The target is a polymerase beta nucleotidyltransferase domain-containing protein from the Parcubacteria group.

Target sequence: MSKDKVKKIVCSYAAELKKSNFPFASIFWFGSTAKGLANKFSDIDVAIFSDKLRRFENSSALWMAGSNVDGRIEPHGFTVADFNDKNNPMVNEIKKTGIRIV

The binder is a nanobody, which starts as: QVKLEESGGGLVQAGGSLRLSCAASGSTSSIYKMGWFRQAPGKEREFVADITLRSGRTYYADSVKGRFTIYRDNYKNTVYLQMNSLKPEDTAVYYCNAFDVDEGRKYWGQGTQVTVSS

Predicted starting complex, target first:
């Protein structure tokens, strides 16, 4: 599965969230598919930074949007404040190796 | 083609339990993920739980976390939803879903009714 094909899928995911009026500050594509290490069974890891995710019940919208686009999407929800959390290893990986989509 | 058949729905009192089953048949070797969605009358279909078949990774909607467990049996092609501590708000038609990576599409079952009385 090409990196260009995965990028199109991630861009479609961002569009799906916008269509459903889910507010977010940024979306990052990360993990093995962003590094070009993908096969057709690889997860597509996507980080969503949004203050709507301060309420944990709002995470279901991220998974619904993923299922509407491509079932390999693995959304990871964060608050905007989490972006500055230097003690979160996943956020550190996203900032170091992730690709900002929006 | 993939065909999904749900079973295990029914009427149960609040606090009770049910186990839903979803059997996949047909061209199943490229199924990446199977899961459950539900739809209550007058509401939009909502995500409940899924399992990635190769990794066994599970994810749950926050409204069911701790009460529902998704798992597969010894065969790759059947998944279960164990529903414990059922509440009236769990009343819905439950749909099995599978994502196939070769076709890039979702398959849906016909649904099974779960009714939780107070």
């Amino acid at each position: 599965m090409s990196k260009d094909k995965v990028k199109k899928i991630v861009c479609s995911y961002a569009a799906e969230l916008k269509k459903s009026n889910f507010p977010f500050a940024s979306i990052f594509w990360f993990g093995s598919t962003a590094k070009g290490l993908a096969n057709k069974f690889s997860d597509i890891d996507v980080a969503i930074f949004s203050d709507k995710l301060r309420r944990f019940e709002n995470s279901s919208a991220l998974w619904m949007a993923g299922s509407n686009v491509d079932g390999r999407i693995e959304p990871h929800g964060f608050t905007v404040a989490d972006f500055n959390d230097k003690n979160n290893p996943m956020v550190n990986e996203i900032k170091k190796t992730g690709i900002r989509i929006v | 083609q993939v065909k999904l058949e749900e079973s295990g729905g029914g009427l149960v009192q609040a606090g009770g339990s049910l186990r839903l089953s979803c059997a996949a048949s047909g061209s199943t070797s490229s199924i990446y993920k199977m899961g459950w969605f539900r739809q209550a009358p007058g509401k939009e279909r909502e995500f409940v739980a899924d399992i990635t078949l190769r990794s066994g990774r599970t994810y749950y909607a926050d409204s069911v976390k701790g009460r529902f467990t998704i798992y597969r049996d010894n065969y790759k092609n059947t998944v279960y939803l164990q529903m414990n501590s059922l509440k009236p708000e769990d009343t819905a038609v439950y749909y099995c879903n599978a994502f196939d990576v070769d076709e890039g599409r979702k398959y849906w079952g016909q649904g099974t009714q779960v009714t939780v009385s107070s």

The target site combines a largely hydrophobic helical surface (F56, S60, W63, M64, S67, V69), two loops rich in charge (K40, F41, D43 and D70, G71, R72), and a strand (I73, E74). Numbering runs sequentially along each chain, without an antibody scheme. All structures and changes in binding here come from computation rather than measurement.

## Trial 1: Y59V

The binder's Y59, in CDR2, lies against target W63 and hydrogen-bonds to it. With valine there, the design ranks about the same, and the starting sequence remains the current lead. V59 keeps only the packing, which suggests the bond is dispensable.

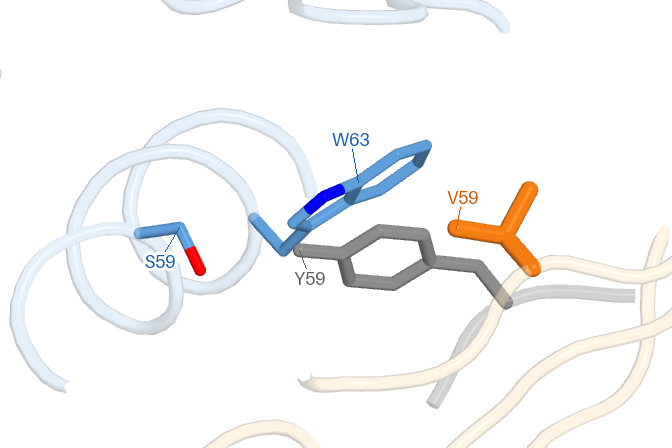
Y59V near target S59 and W63, with the old side chain gray, the new one orange and target residues blue. These views use one predicted model apiece and draw its polar contacts as dashes; only those that persist from model to model count as bonds in the text.

## Trial 2: Y32A

In CDR1, Y32 touches target F41, G71 and R72 and hydrogen-bonds to D43. Predicted affinity rises with alanine, and the swap is kept. A32 touches only F41, but the binder shifts: its K33 now pairs with target D43 and meets R72, and its F37 reaches W63, while some polar contacts disappear. Removing the ring probably allows a better overall fit.

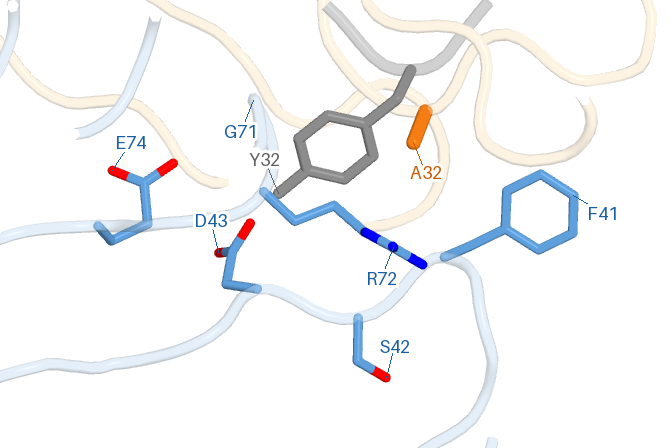
Y32A amid target F41, D43, G71 and R72.

## Trial 3: K106T

K106, in CDR3, rests on target S67 and hydrogen-bonds to it. The modelled interface improves with threonine, which joins the current lead. T106 bonds to the backbone of S67, and a short side chain may hold such a bond at less cost in flexibility than lysine.

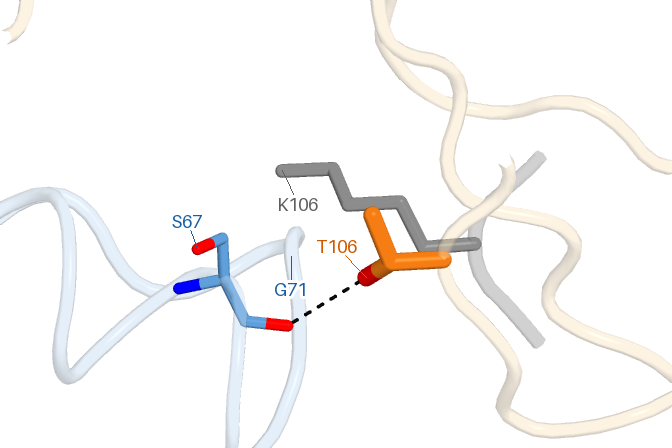
K106T beside target S67 and G71.

## Trial 4: F99Y+T106Q

CDR3's F99 lies along target D70, G71 and R72, while T106 holds the S67 backbone. The pair of swaps ranks worse and is dropped. Y99 keeps its packing and adds a hydrogen bond to D70, but Q106 merely rests on S67. Losing the backbone bond is a plausible cause, though neither swap is isolated.

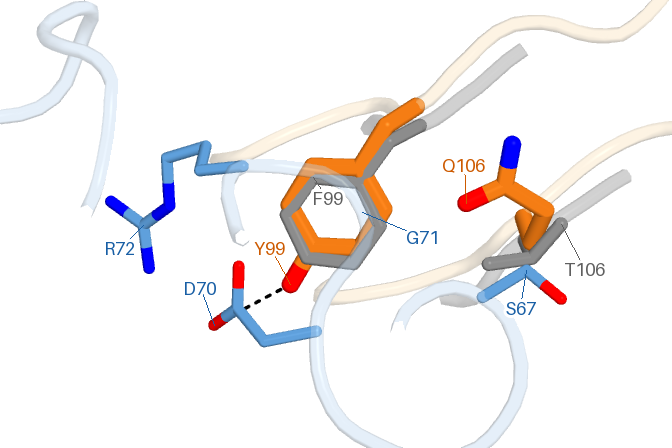
F99Y+T106Q with target S67, D70, G71 and R72.

## Trial 5: R54S+T106K

These swaps replace CDR2's R54, which leans on target F41, and T106, the partner of target S67. Predicted affinity falls, so neither is kept. S54 hardly reaches F41, K106 resumes its earlier contacts, and binder F47 loses a backbone hydrogen bond to target S60. Trial 3 makes the returning lysine the likelier cause.

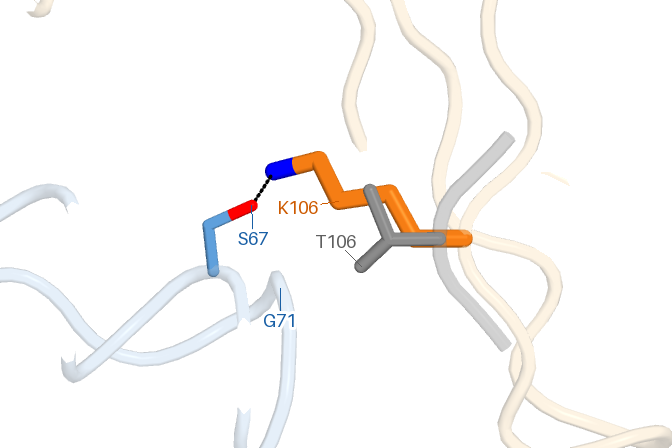
T106K near target S67 and G71.

## Trial 6: R57Y

In CDR2, R57 forms salt bridges with target D43 and D45. Tyrosine leaves the ranking essentially unchanged and is not adopted. Y57 finds no lasting contact, so those bridges may contribute little, as often happens when water competes for charged groups.

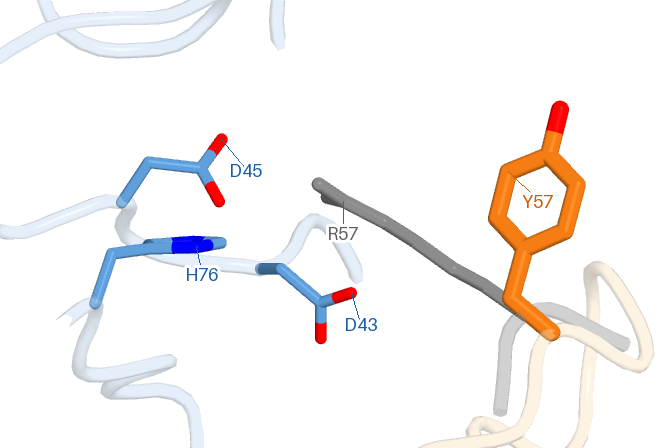
R57Y with target D43, D45 and H76.

## Trial 7: R54S

Binder R54, lying against target F41, now becomes serine on its own. Predicted affinity holds steady, and the current lead stands. S54 only grazes F41, so this packing seems optional, which further implicates T106K in trial 5.

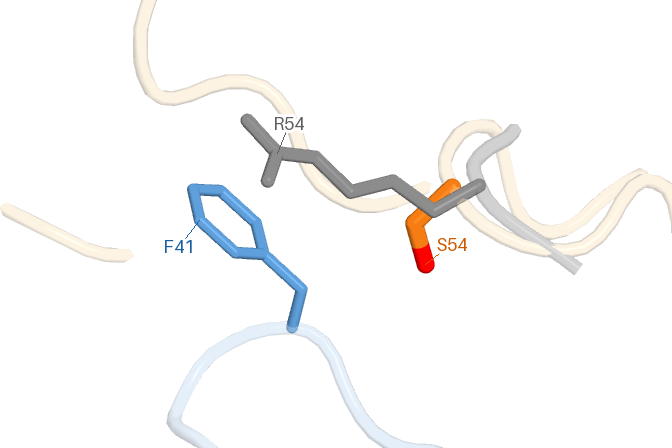
R54S beside target F41.

## Trial 8: R54W+D102Y

Binder R54 touches target F41, and CDR3's D102 forms a salt bridge with target K40. With both replaced, the modelled interface deteriorates, and the pair is discarded. W54 contacts F41 and bonds to its backbone, whereas Y102 has no stable partner. The lost charge pair may be responsible, although the bulky tryptophan cannot be excluded.

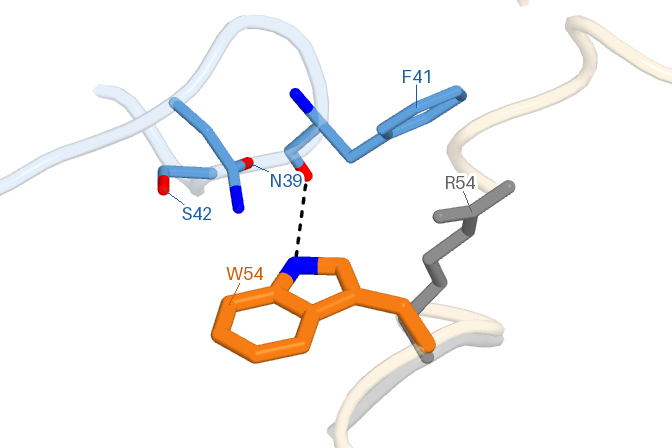
R54W near target N39, F41 and S42.

## Trial 9: V101G

V101, in CDR3, nestles among target K40, F41 and R72. Glycine ranks worse, so valine stays. G101 scarcely meets K40 and R72, and binder K33 also loses its contact with R72. Valine probably fills a space between the aromatic ring and the hydrocarbon stems of the two basic residues.

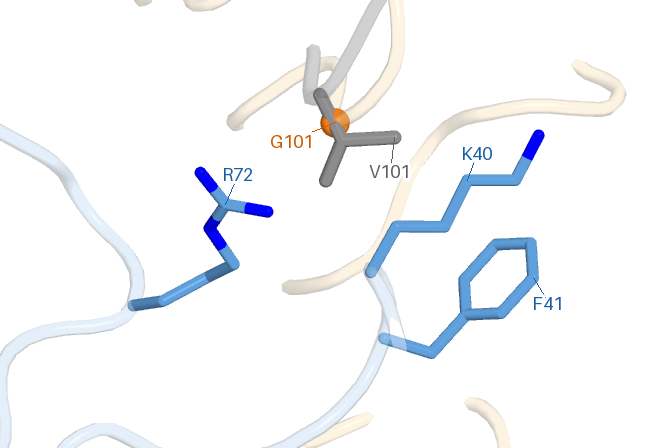
V101G among target K40, F41 and R72.

## Trial 10: S29E

CDR1's S29 only brushes target F41. Glutamate makes no appreciable difference to predicted affinity and is not retained. E29 is similarly peripheral, apparently too far out for its charge to matter.

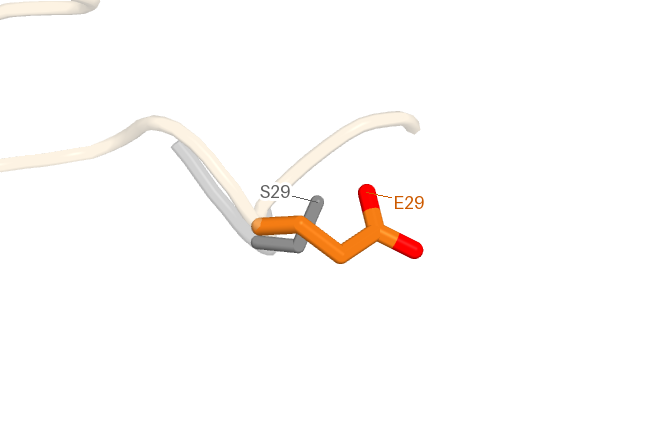
S29E, with no target residue close enough to draw.

## Trial 11: T106V

Binder T106, hydrogen-bonded to the target's S67 backbone, becomes the similarly shaped valine. Predicted affinity falls, and threonine remains. V106 still touches S67, but its side chain cannot form the bond. Because a methyl simply replaces a hydroxyl, this is good evidence that the hydroxyl matters.

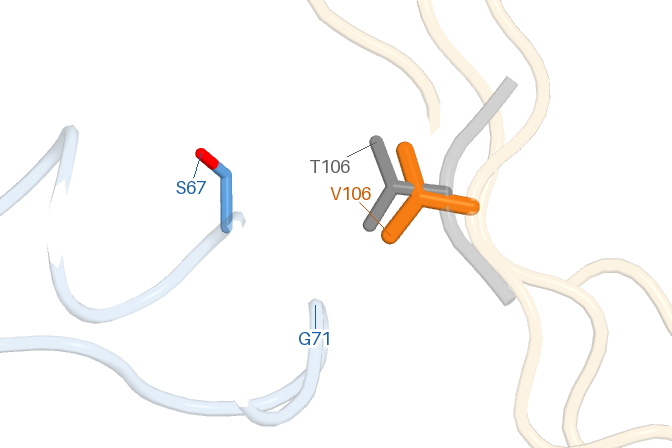
T106V next to target S67 and G71.

## Trial 12: T52P

In CDR2, T52 sits against target D43 and hydrogen-bonds to it. Proline ranks level with the current lead, which stays in place. P52 retains the packing alone, while binder K33 trades its D43 salt bridge for bonds to the backbone of target G71 and I73. These gains and losses may cancel.

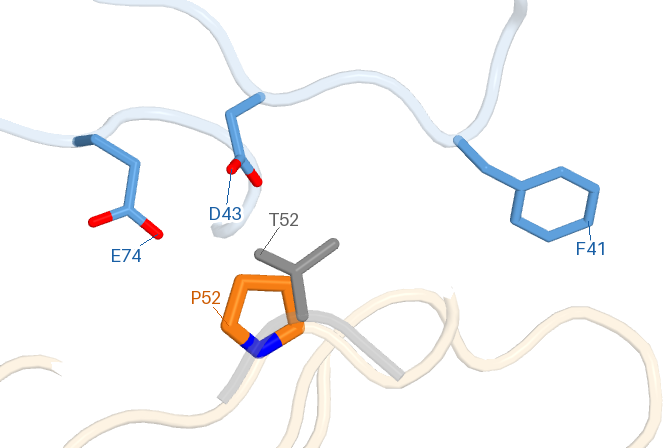
T52P near target F41, D43 and E74.

## Trial 13: V101E

Glutamate replaces binder V101 amid target K40, F41 and R72. Predicted affinity falls sharply, and the swap is rejected. Despite the positive charges nearby, E101 makes only glancing contact with K40 and R72, and binder A32, K33 and T52 each lose packing. The spot seems to need nonpolar bulk, and a carboxylate is costly to pull out of water.

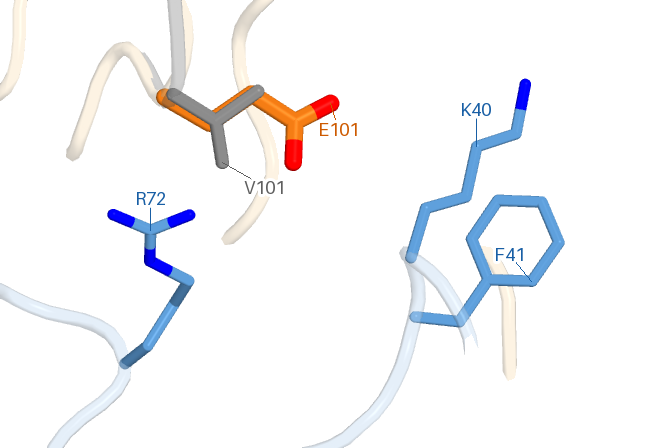
V101E with target K40, F41 and R72.

## Trial 14: T52R+G104V

Binder T52 touches and hydrogen-bonds to target D43, while CDR3's G104 has no consistent contact. The modelled interface improves, and both swaps enter the current lead. R52 forms a salt bridge with D43, which binder K33 gives up, and bonds to the backbone of target R72 and I73. Binder R57 also gains a bridge to target E74. V104 only skims target V69 and D70, so arginine looks the likelier contributor, but the two are not separated.

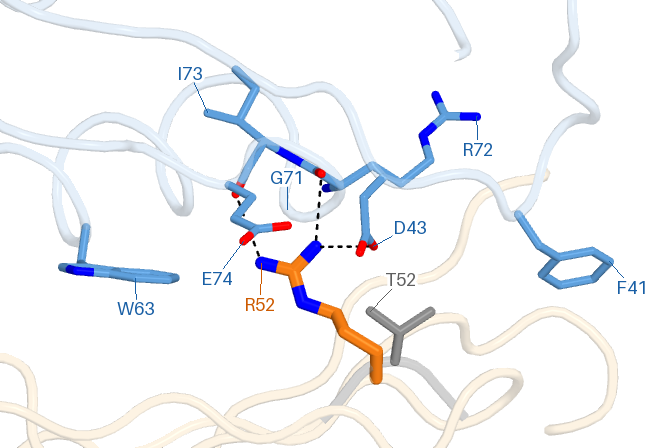
T52R among target D43, R72, I73 and E74.

## Trial 15: D50P

CDR2's D50 rests against target W63. The proline version ranks worse and is set aside. P50 still touches W63, but binder R52 loses its bonds to the target's R72 and I73 backbone, gaining a bridge to E74 instead. Proline's rigid ring may disturb the strand that positions R52.

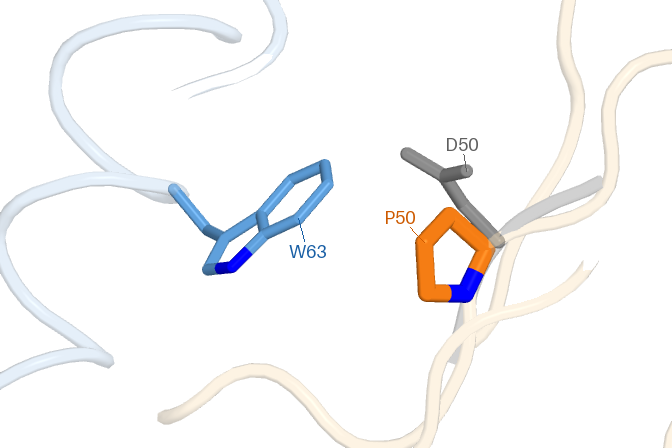
D50P beside target W63.

## Trial 16: R54M

Methionine replaces binder R54 alongside target F41. The ranking barely moves, so arginine stays. M54 preserves the contact, suggesting that positive charge is unnecessary here.

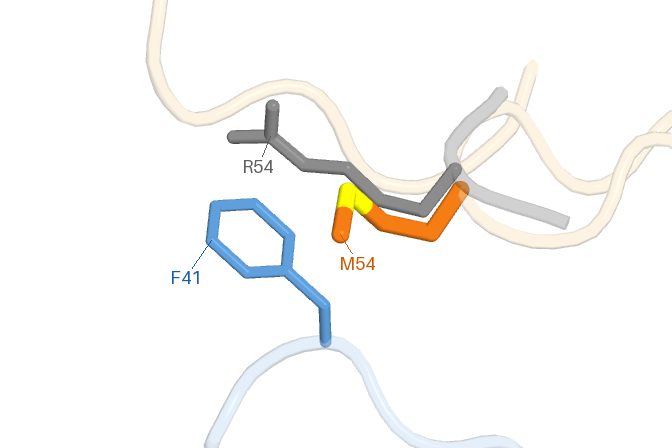
R54M next to target F41.

## Trial 17: R52E

This swap reverses the charge of binder R52, which engages target D43 and the backbone of R72 and I73. The modelled interface deteriorates, leaving the current lead intact. E52 loses those interactions and sits near the target's acidic D43 and E74, where repulsion is likely. Binder K33 pairs with D43 again, evidently without compensating.

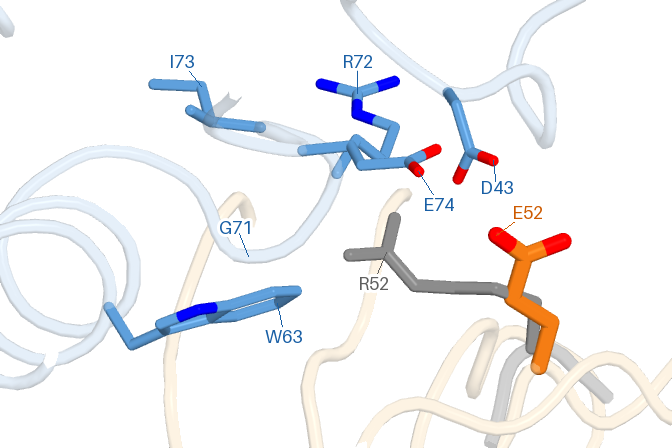
R52E near target D43, R72, I73 and E74.

## Trial 18: V101L

Binder V101, in contact with target K40, F41 and R72, grows by one carbon. Leucine ranks worse and is not kept. L101 meets K40 and F41 but misses R72, and neighboring binder D102 loses its salt bridge to K40. Shape appears to matter here as well as hydrophobicity.

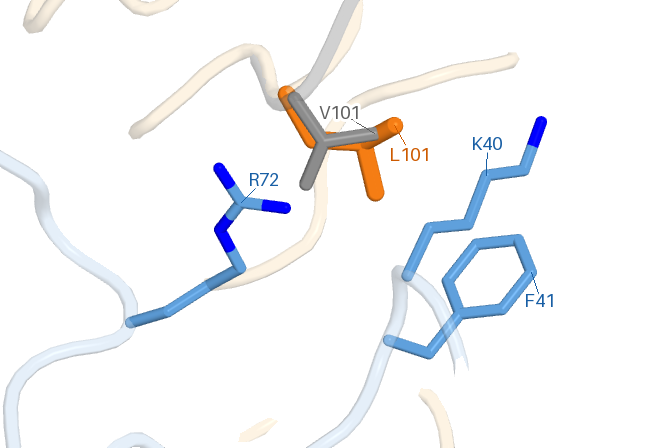
V101L amid target K40, F41 and R72.

## Trial 19: R52H+Y59E

Binder R52 holds target D43 and the R72 and I73 backbone, while Y59 now touches target W63 and E74, hydrogen-bonding to the latter. Predicted affinity falls with the two swaps, and both are dropped. H52 makes just a hydrogen bond to D43, and E59 keeps its packing but brings negative charge close to E74. Either change could explain the decline.

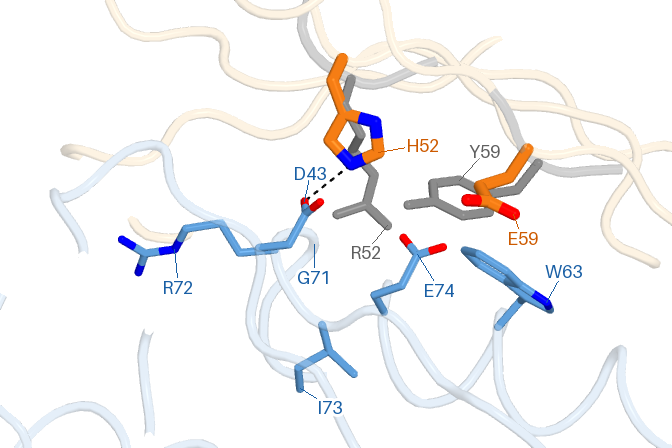
R52H+Y59E with target D43, W63, R72, I73 and E74.

## The final design

The best design carries Y32A+T52R+G104V+K106T. It ranks far better than the start, and its interface is predicted with confidence.

Final sequence: QVKLEESGGGLVQAGGSLRLSCAASGSTSSIAKMGWFRQAPGKEREFVADIRLRSGRTYYADSVKGRFTIYRDNYKNTVYLQMNSLKPEDTAVYYCNAFDVDEVRTYWGQGTQVTVSS

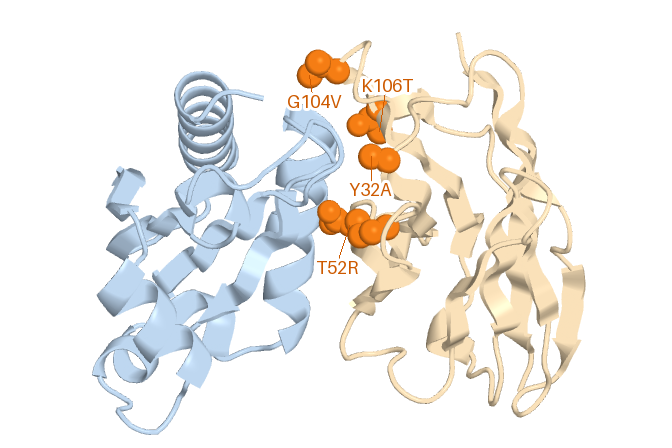
The final complex, with the target pale blue, the binder pale orange and side chains that differ from the start as orange spheres.

## What the target wants

In the binder's CDR3, the predictions favor compact, branched valine at 101 against target K40, F41 and R72, and threonine at 106 for the target's S67 backbone. Binder F99 and D102 seem worth keeping, though each changes only in a paired swap. In CDR2, arginine at 52 suits target D43 and the nearby backbone, with the caveat that its gain comes alongside V104. In CDR1, small alanine is favored over tyrosine at 32. Framework residues F37, F47 and W108 cover target W63 and M64 in the model, but their importance is untested.

Binder positions 29, 54, 57 and 59 tolerate the single swaps tried, without benefit. The predictions argue against glycine, leucine and especially glutamate at 101, losing the hydroxyl at 106, proline at 50, and an acidic residue at 52 facing target D43 and E74.